# Antibody Fv variants against a RelE/ParE family toxin

The target is a type II toxin-antitoxin system RelE/ParE family toxin from Actinomycetes.

Target sequence: MSDTWRWEYDPDEAHVVAGLPSHLIGEVERIASELVDLATMGVDVTDLGKGPHPGVPGGLRRLGIGGDGWLYFLAMPRLRLIVITRVIPPYEDL

Starting Fv, with heavy (H:) and light (L:) chains each numbered sequentially: VH: QVQLVQSGAEVKKPGASVKVSCKAFGYTFTLDLIHWVRQAPGQGLEWVGWILTHSGIINYAQKFQGRVTMTRDTSISTAYMELSRLRSDDTAVYYCARHPIGHNYLDIWGQGTMVTVSS VL: DIQMTQSPSSVSASVGDRVTIACRASESVSNYLNWYQQRPGKAPQLLIYVASNLESGVPSRFSGSGSGTDFTLTINSLQPEDFATYYCQQNANLVGTFGGGTKLEIK

A model of the two together, with the target as the first chain:
């Protein structure tokens, strides 16, 4: 069983990032890669970012992107997988 | 305004320990890595390690394993670096710097803390 | 461990000159390469992130390029405030490795 984590878009790249500027897509992918690196180092990525309930790990979580945008992800430790599910672009990219 | 403010200069003797603080202002202190980077007089930047503010998980440069301890206190938005068994070549300015999760760069730096180790 | 080699170690130039500073990684870091400016007596400041993106407030005379192992920082039409030391840094594996620095001095 691989110890290496990976990430992917869920359901796919087109559904998650179509229509976003290329610099923002690049930032999304850099964040996803860093989450993978942290997870591979043993960080509990189910507890990172903001979840649906304050102070409760797990579930769909979000991290800031740009000034006021949001990147949503779900971590699945059993699969060693992080999925990027939604990006709300910051105001400057609308 | 977002800033990191470090504790004041320290003068220590060889064999002692030093603990430098780094207090964060103007942002949520639980969503970043705090890196520690040092610079000996007239020399370049040397990475010491980082602490994840959320969980306290650490990653130290191999050179400092066994002598450095990084901690944080989220209730006062403060990170700490303690370096033990000091020797003269530990004389340096010690910086803390913020690495927001997902950005892999150091966007805000503290002003630096001079640590002088002399007999 | 990834080694970062920066060249030249120093350069003398005049206001208005164009200067290029090189940074080489011992293995690929993709585009996870940052540049910092450090003025004498001051903390470093982020200048360029992810190879080519200018940090907010950085003048357009600065540019970065490269990927993989070879990166450059270019300063077009030097200004007096640009005389400083410049550091590259990789963070591709969450280990922040710095180049040795390039000191840019007034001729």
């Amino acid at each position: 069983m691989s110890d290496t984590w990976r990430w992917e878009y869920d359901p796919d790249e087109a559904h998650v990032v179509a229509g976003l500027p290329s610099h923002l897509i690049g930032e999304v992918e850099r964040i996803a890669s860093e989450l993978v690196d942290l997870a591979t180092m043993g960080v509990d990525v189910t507890d990172l970012g903001k979840g649906p309930h304050p102070g409760v790990p797990g579930g769909l979580r979000r991290l800031g992107i740009g000034g006021d945008g949001w990147l949503y992800f779900l971590a699945m430790p059993r699969l060693r997988l992080i999925v990027i599910t939604r990006v709300i672009p910051p105001y400057e990219d609308l | 305004q977002v800033q990191l403010v470090q504790s004041g200069a320290e003068v220590k003797k060889p064999g002692a320990s030093v603990k430098v603080s780094c207090k964060a202002f103007g942002y949520t202190f639980t969503l970043d890595l705090i890196h520690w980077v040092r610079q000996a007089p007239g020399q370049g930047l040397e990475w010491v390690g980082w602490i994840l503010t959320h969980s306290g998980i650490i990653n130290y440069a191999q050179k400092f394993q066994g002598r450095v301890t990084m901690t944080r206190d989220t209730s006062i938005s403060t990170a700490y670096m303690e370096l033990s068994r000091l020797r003269s070549d530990d004389t340096a300015v010690y910086y803390c710097a913020r690495h927001p999760i997902g950005h892999n760069y150091l966007d805000i730096w503290g002003q630096g803390t001079m640590v002088t180790v002399s007999s | 461990d990834i080694q970062m080699t920066q060249s030249p170690s120093s350069v003398s130039a005049s206001v208005g000159d164009r200067v290029t500073i090189a940074c080489r990684a011992s293995e690929s870091v993709s585009n996870y390469l940052n540049w910092y400016q450090q003025r004498p007596g001051k903390a470093p400041q982020l200048l360029i992130y992810v190879a080519s993106n200018l940090e907010s407030g950085v003048p357009s005379r600065f540019s970065g390029s490269g990927s993989g192992t070879d990166f450059t920082l270019t300063i077009n039409s030097l200004q007096p405030e640009d005389f400083a030391t410049y550091y590259c840094q990789q963070n591709a594996n969450l280990v922040g490795t710095f180049g040795g620095g390039t000191k840019l001095e007034i001729k």

All structures and binding outcomes described here are computed rather than measured.

## The middle of CDR-H3 and CDR-L1

In step 1, the H:G102M variant is predicted to engage the target less strongly than the starting design. Methionine adds bulk and restricts the CDR-H3 backbone, but neither design has a reliable pose, so contacts cannot explain the loss. The start remains the working design.

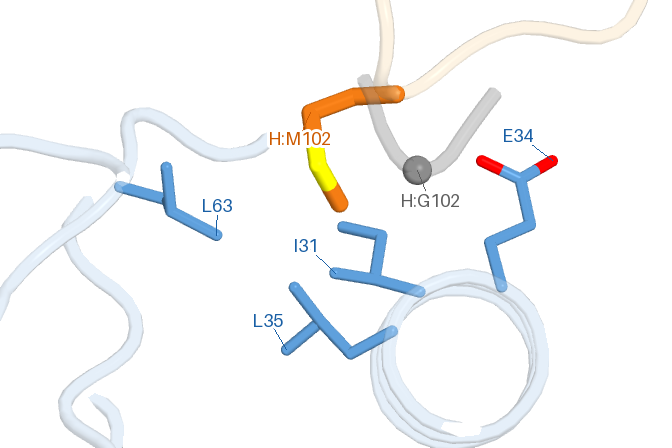
H:G102M with target Ile31, Glu34, Leu35 and Leu63, showing the old side chain in gray, the new one in orange and target residues in blue. The close-ups each come from a single predicted structure, whose polar contacts are dashed; the discussion ignores those that don't recur across predictions.

Against the same baseline, H:G102A in step 2 lowers predicted affinity. The pose is again uncertain, but a penalty for a mere methyl group suggests that the loop depends on glycine's small size or backbone freedom.

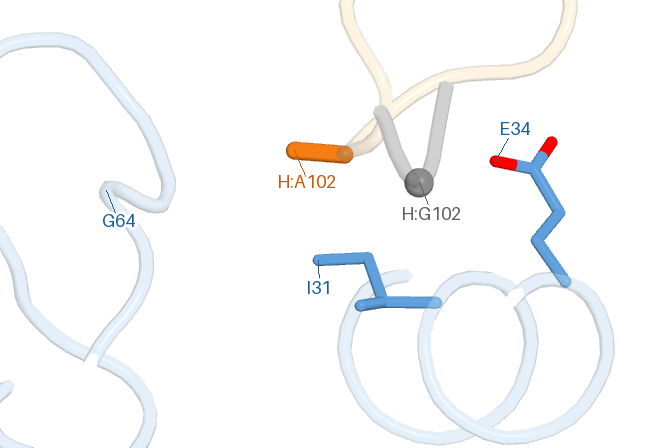
H:G102A with target Ile31, Glu34 and Gly64.

With H:H103S in step 3, the binder is expected to bind more avidly. The complex now has a credible pose, in which H:Ser103 only grazes target Glu34. The benefit may therefore come from removing an awkward imidazole ring more than from any new contact. This variant becomes the working design.

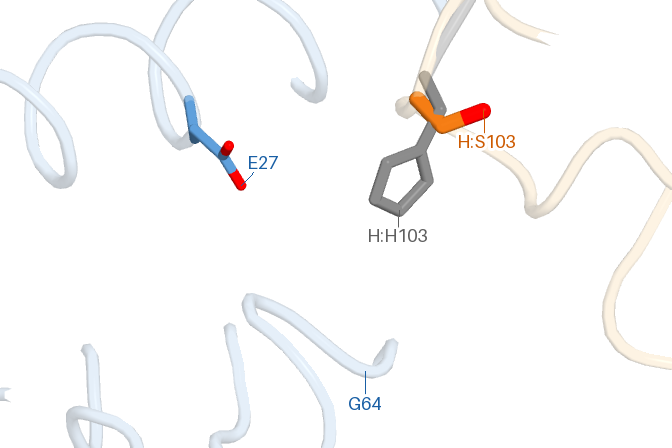
H:H103S with target Glu27 and Gly64.

In step 4, the L:Y32D variant is predicted to engage the target far less strongly than the working design. L:Tyr32 in CDR-L1 lies against target Arg30, a helix residue. Aspartate offers a complementary charge, yet no reliable pose emerges, suggesting that charge alone does not replace the ring's packing here.

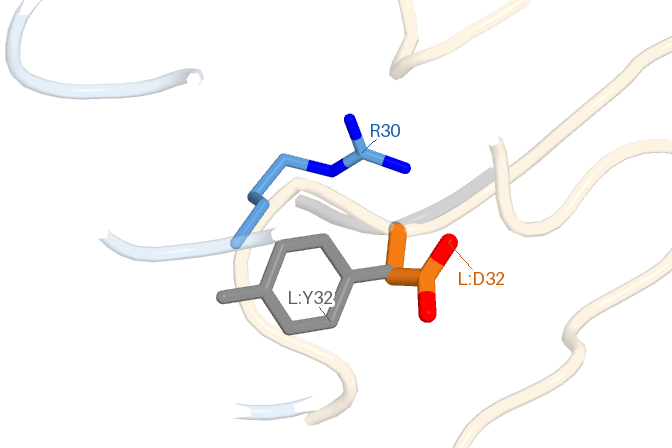
L:Y32D with target Arg30.

Relative to the working design, H:G102F/H:S103K in step 5 lowers computed affinity. H:Phe102 keeps glycine's backbone hydrogen bond to target Glu34, adds one to Arg30 and nestles against Ile31, Glu34, Leu35 and Leu63. H:Lys103 forms a salt bridge with target Glu27 and a backbone hydrogen bond to Arg30. In CDR-H2, however, H:His54 loses its hydrogen bond to the target Asp47 backbone, so the bulkier loop may gain local contacts at the expense of overall fit.

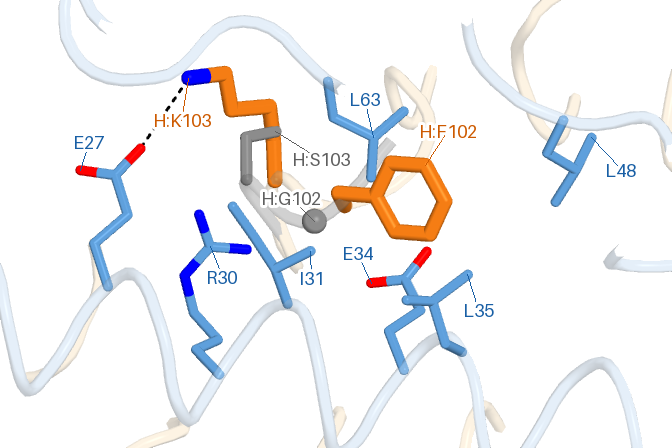
H:G102F/H:S103K with target Glu27, Arg30, Ile31, Glu34, Leu35 and Leu63.

With H:G102K/H:S103Y in step 6, the binder is expected to bind far less avidly. Large side chains replace small ones beside target Glu34, and the pose becomes uncertain. Crowding is plausible, although the effects of the two mutations cannot be separated.

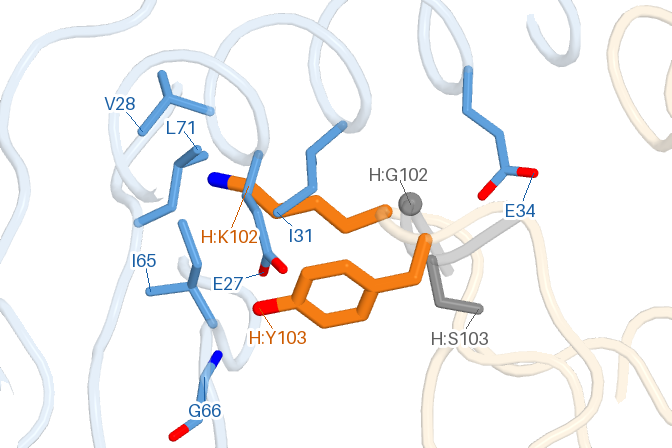
H:G102K/H:S103Y laid onto the earlier design's pose, with target Glu27, Val28, Ile31, Glu34 and Ile65.

In step 7, the H:G102Q variant is predicted to engage the target much more weakly than the working design. Without a dependable pose, the fate of the backbone bond to target Glu34 is unknown. A neutral polar side chain appears to be no substitute for glycine either.

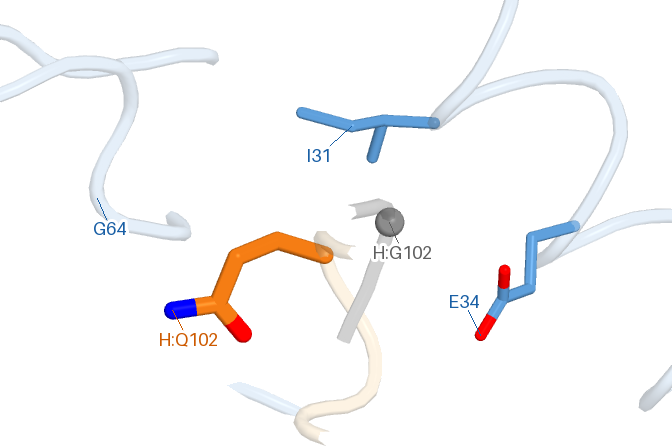
H:G102Q with target Ile31, Glu34 and Gly64.

With the working design as the baseline, H:G102Y in step 8 sharply lowers predicted affinity. This variant also cannot be placed reliably, and the result fits a loop that needs glycine to present its backbone favorably to target Glu34. H:Gly102 stays.

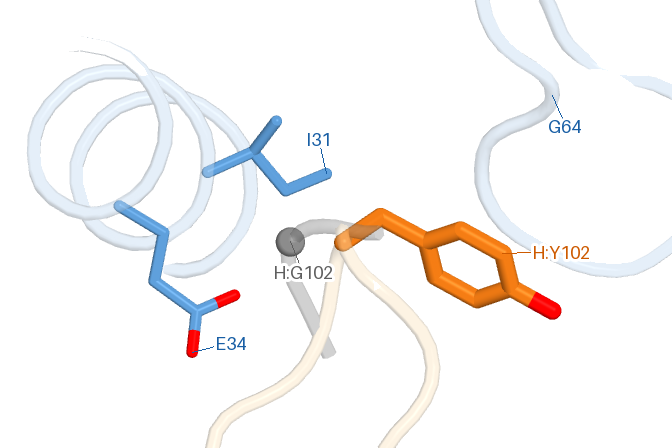
H:G102Y with target Ile31, Glu34 and Gly64.

## CDR-L3 and the flanks of CDR-H3

With L:L94N in step 9, modelled binding is far less avid. L:Leu94 in CDR-L3 rests on Glu34, Asp37, Leu38 and Met41 along the target helix, whereas the variant has no well-defined pose. Asparagine is similar in size but polar, and probably suits the nonpolar Leu38 and Met41 surface poorly.

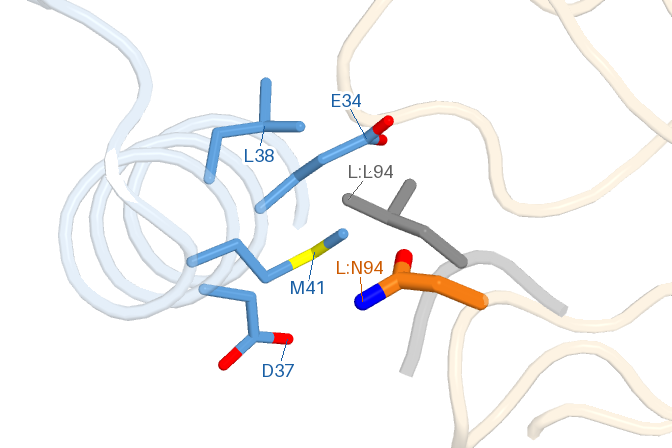
L:L94N with target Glu34, Asp37, Leu38 and Met41.

In step 10, the H:H99Y/H:G102Y variant is predicted to engage the target far less strongly than the working design. Both original residues hydrogen-bond to target Glu34, and the new contacts cannot be assigned. Because H:G102Y is already very costly alone, this step says little about H:Tyr99.

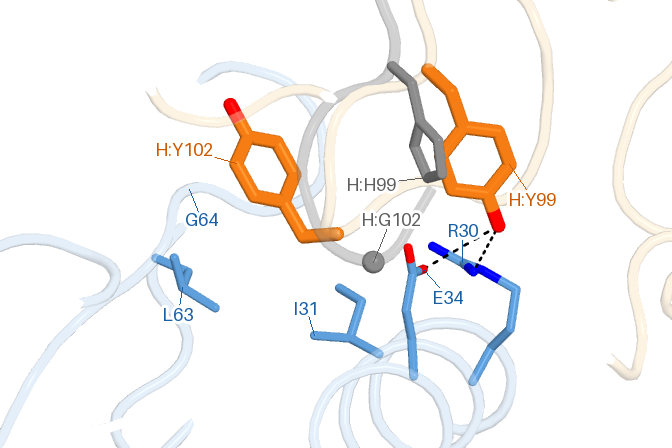
H:H99Y/H:G102Y with target Arg30, Ile31, Glu34, Leu63 and Gly64.

Relative to the working design, H:N104R in step 11 greatly raises predicted affinity. H:Asn104 makes only marginal contact with target Glu34. Arginine lies along target Arg30 and Glu34, hydrogen-bonds to the side chain and backbone of Ser33, and forms salt bridges with Glu34 and Asp37. L:Tyr32 also gains a hydrogen bond to target Ser33. Arginine's reach and positive charge appear well matched to this acidic stretch of helix, and the mutation is carried forward.

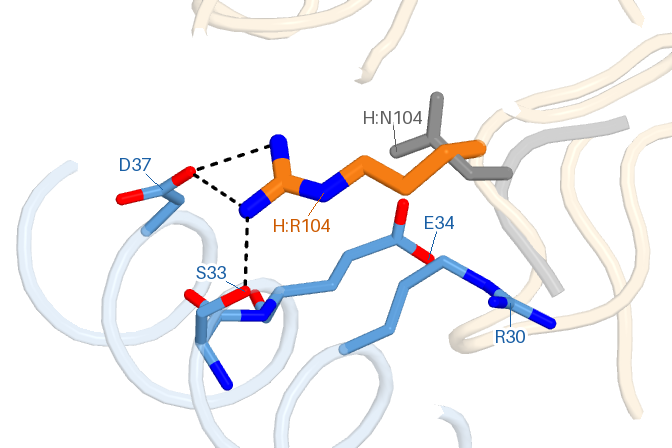
H:N104R with target Arg30, Ser33, Glu34 and Asp37.

## CDR-H2 and the loops facing the target helix

With H:H54N/H:P100I in step 12, the binder is expected to bind more avidly. H:Asn54 preserves histidine's hydrogen bonds to the side chain and backbone of target Asp47, while its packing shifts from Asp47 to the adjoining loop residue Leu48. H:Ile100, like the proline before it, only brushes target Glu34. A better CDR-H2 fit or a less constrained CDR-H3 could be responsible, but neither mutation is tested alone. Both enter the working design.

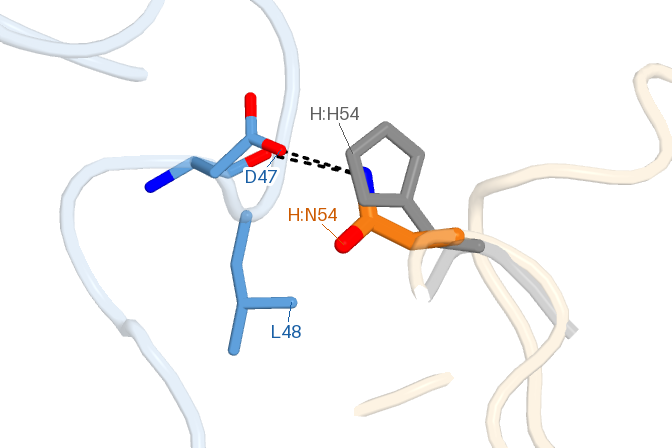
H:H54N with target Asp47 and Leu48.

In step 13, the H:G102Y/L:A92Y variant is predicted to engage the target far less strongly than the updated working design. H:Tyr102 trades the backbone bond to target Glu34 for packing against Ile31. H:Ile101 gains contact with target Leu38 and Leu48, while H:Leu52 loses Leu48. In CDR-L3, residue L:92 scarcely reaches target Asp37 in either form. Given step 8, losing the glycine could suffice to explain the decline.

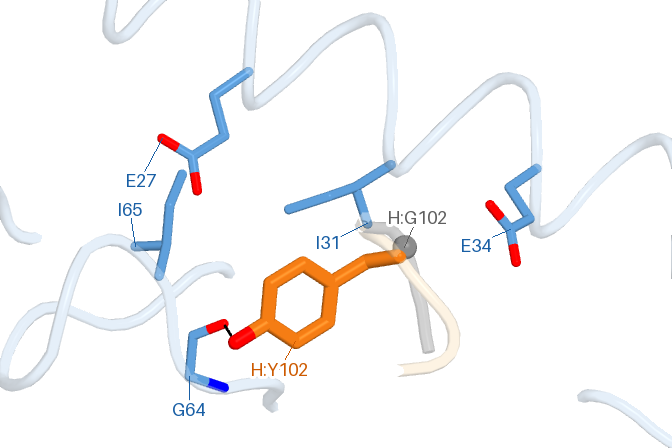
H:G102Y with target Glu27, Ile31, Glu34, Gly64 and Ile65.

Against the working design, H:I101Y in step 14 markedly lowers computed affinity. H:Ile101 contacts Leu63 on a target strand, and tyrosine reaches Leu48 as well. However, H:Leu52 loses target Leu48, and target Arg30 loses both its backbone bond from H:Ser103 and its packing with H:Arg104. The larger ring seems to displace its neighbors.

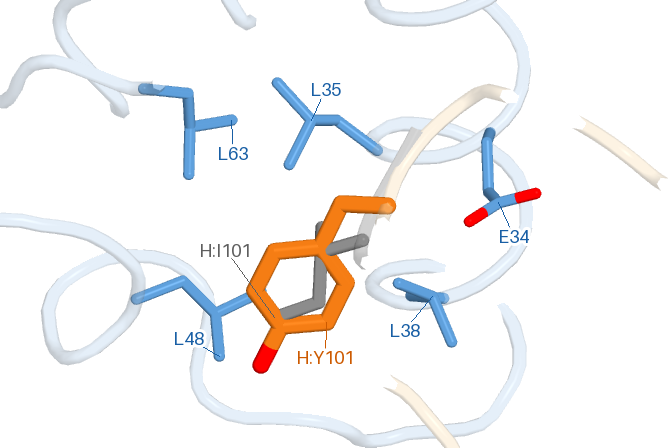
H:I101Y with target Glu34, Leu35, Leu38, Leu48 and Leu63.

With H:H99T in step 15, modelled binding is far less avid. H:His99 both hydrogen-bonds to target Glu34 and rests against it. Threonine may be too short to do the same, although there is no trustworthy pose to confirm this.

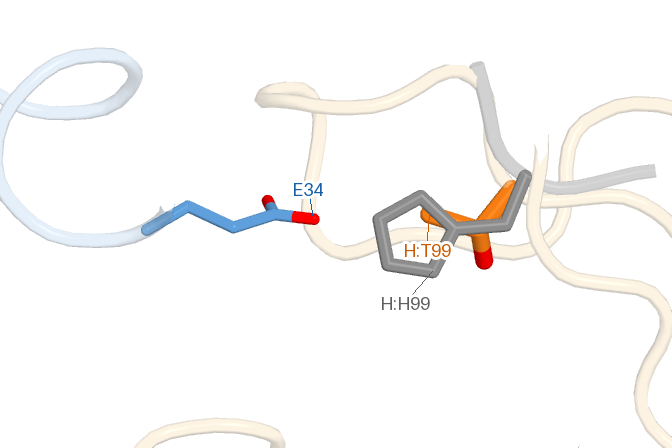
H:H99T with target Glu34.

In step 16, the H:R104L/L:Y32D variant is predicted to engage the target much more weakly than the working design. Both new residues still touch target Arg30, and H:Leu104 also meets Glu34. Their hydrogen bonds to target Ser33 and the salt bridge to Asp37 are gone, as is the H:Ser103 backbone bond to Arg30. Packing alone apparently cannot replace this polar network.

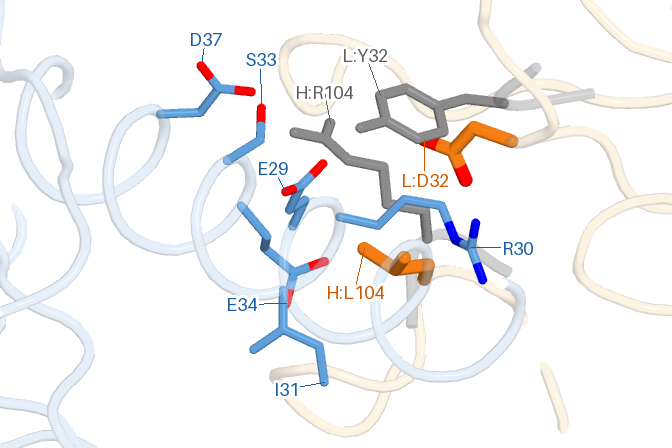
H:R104L/L:Y32D with target Arg30, Ser33, Glu34 and Asp37.

With the working design as the baseline, H:R104H/L:L94Y in step 17 greatly lowers predicted affinity. Histidine is shorter than arginine and mostly neutral, so it may fail to pair with target Asp37, while tyrosine may crowd the site where leucine meets target Leu38. The pose is unresolved, and either mutation could be responsible.

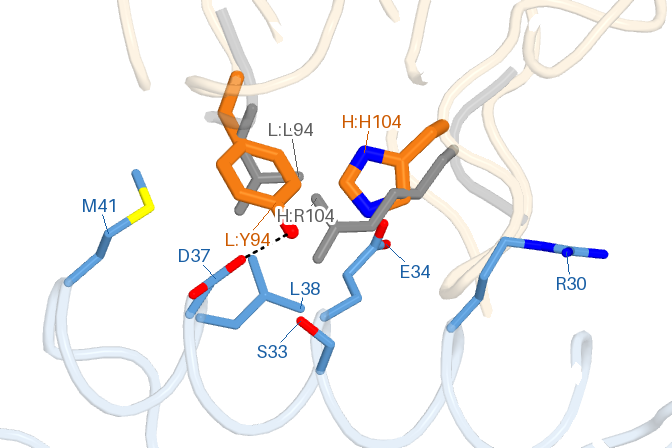
H:R104H/L:L94Y with target Arg30, Ser33, Glu34, Asp37, Leu38 and Met41.

With H:N54R/L:Y32D in step 18, the prediction is that the binder may well bind about as before. H:Arg54 forms a salt bridge with target Asp47 while retaining the bond to its backbone and the contact with Leu48. L:Asp32 exchanges tyrosine's packing and its bond to target Ser33 for a salt bridge with Arg30, which H:Arg104 no longer lies against. Since L:Y32D alone is costly in step 4, H:Arg54 may be compensating, though the background has also changed. Neither mutation is kept.

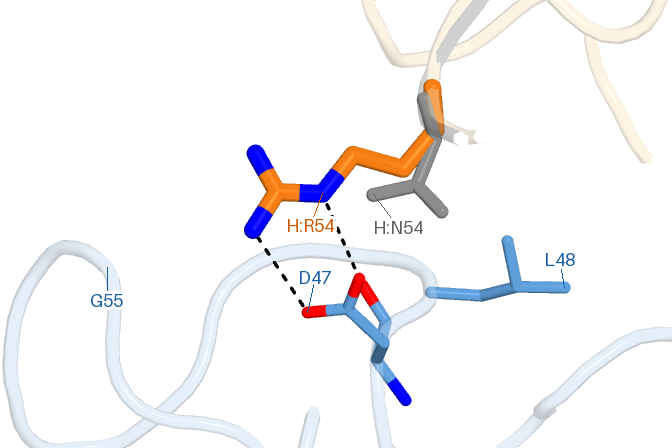
H:N54R with target Asp47, Leu48 and Gly55.

## The whole interface

The highest-ranked design carries H:H54N/H:P100I/H:H103S/H:N104R and is predicted to bind far more strongly than the start, with a confidently modelled interface.

Final sequence: VH: QVQLVQSGAEVKKPGASVKVSCKAFGYTFTLDLIHWVRQAPGQGLEWVGWILTNSGIINYAQKFQGRVTMTRDTSISTAYMELSRLRSDDTAVYYCARHIIGSRYLDIWGQGTMVTVSS VL: DIQMTQSPSSVSASVGDRVTIACRASESVSNYLNWYQQRPGKAPQLLIYVASNLESGVPSRFSGSGSGTDFTLTINSLQPEDFATYYCQQNANLVGTFGGGTKLEIK

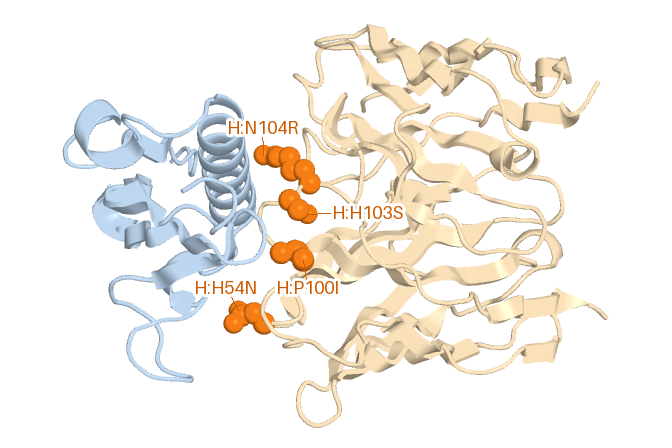
The final complex, with the target in pale blue, the binder in pale orange and side chains that differ from the start as orange spheres.

The predictions favor a binder that meets the target helix from Arg30 to Met41 with a polar center and nonpolar flanks. At the center, H:His99 and the backbone of H:Gly102 hydrogen-bond to target Glu34, the small H:Ser103 bonds through its backbone to Arg30, and the long, cationic H:Arg104 reaches Ser33 and Asp37. On the flanks, aromatic L:Tyr32 joins L:Val50 against target Arg30, aliphatic L:Leu94 covers Leu38, H:Trp50 meets Leu38 and Met41, and H:Ile101 extends to Leu63.

Beyond that helix, H:Leu52 and H:Ile57 contact target Val43, and H:Leu31 lies against Gly49 and Lys50. A hydrogen-bonding side chain at H:54 suits target Asp47, with asparagine in the top design.

The predictions disfavor every tested replacement of H:Gly102, tyrosine at H:101, threonine at H:99, asparagine at L:94 and aspartate introduced alone at L:32, as well as the pairs that remove H:Arg104. They favor preserving the fit around target Glu34 over adding bulk to gain contacts.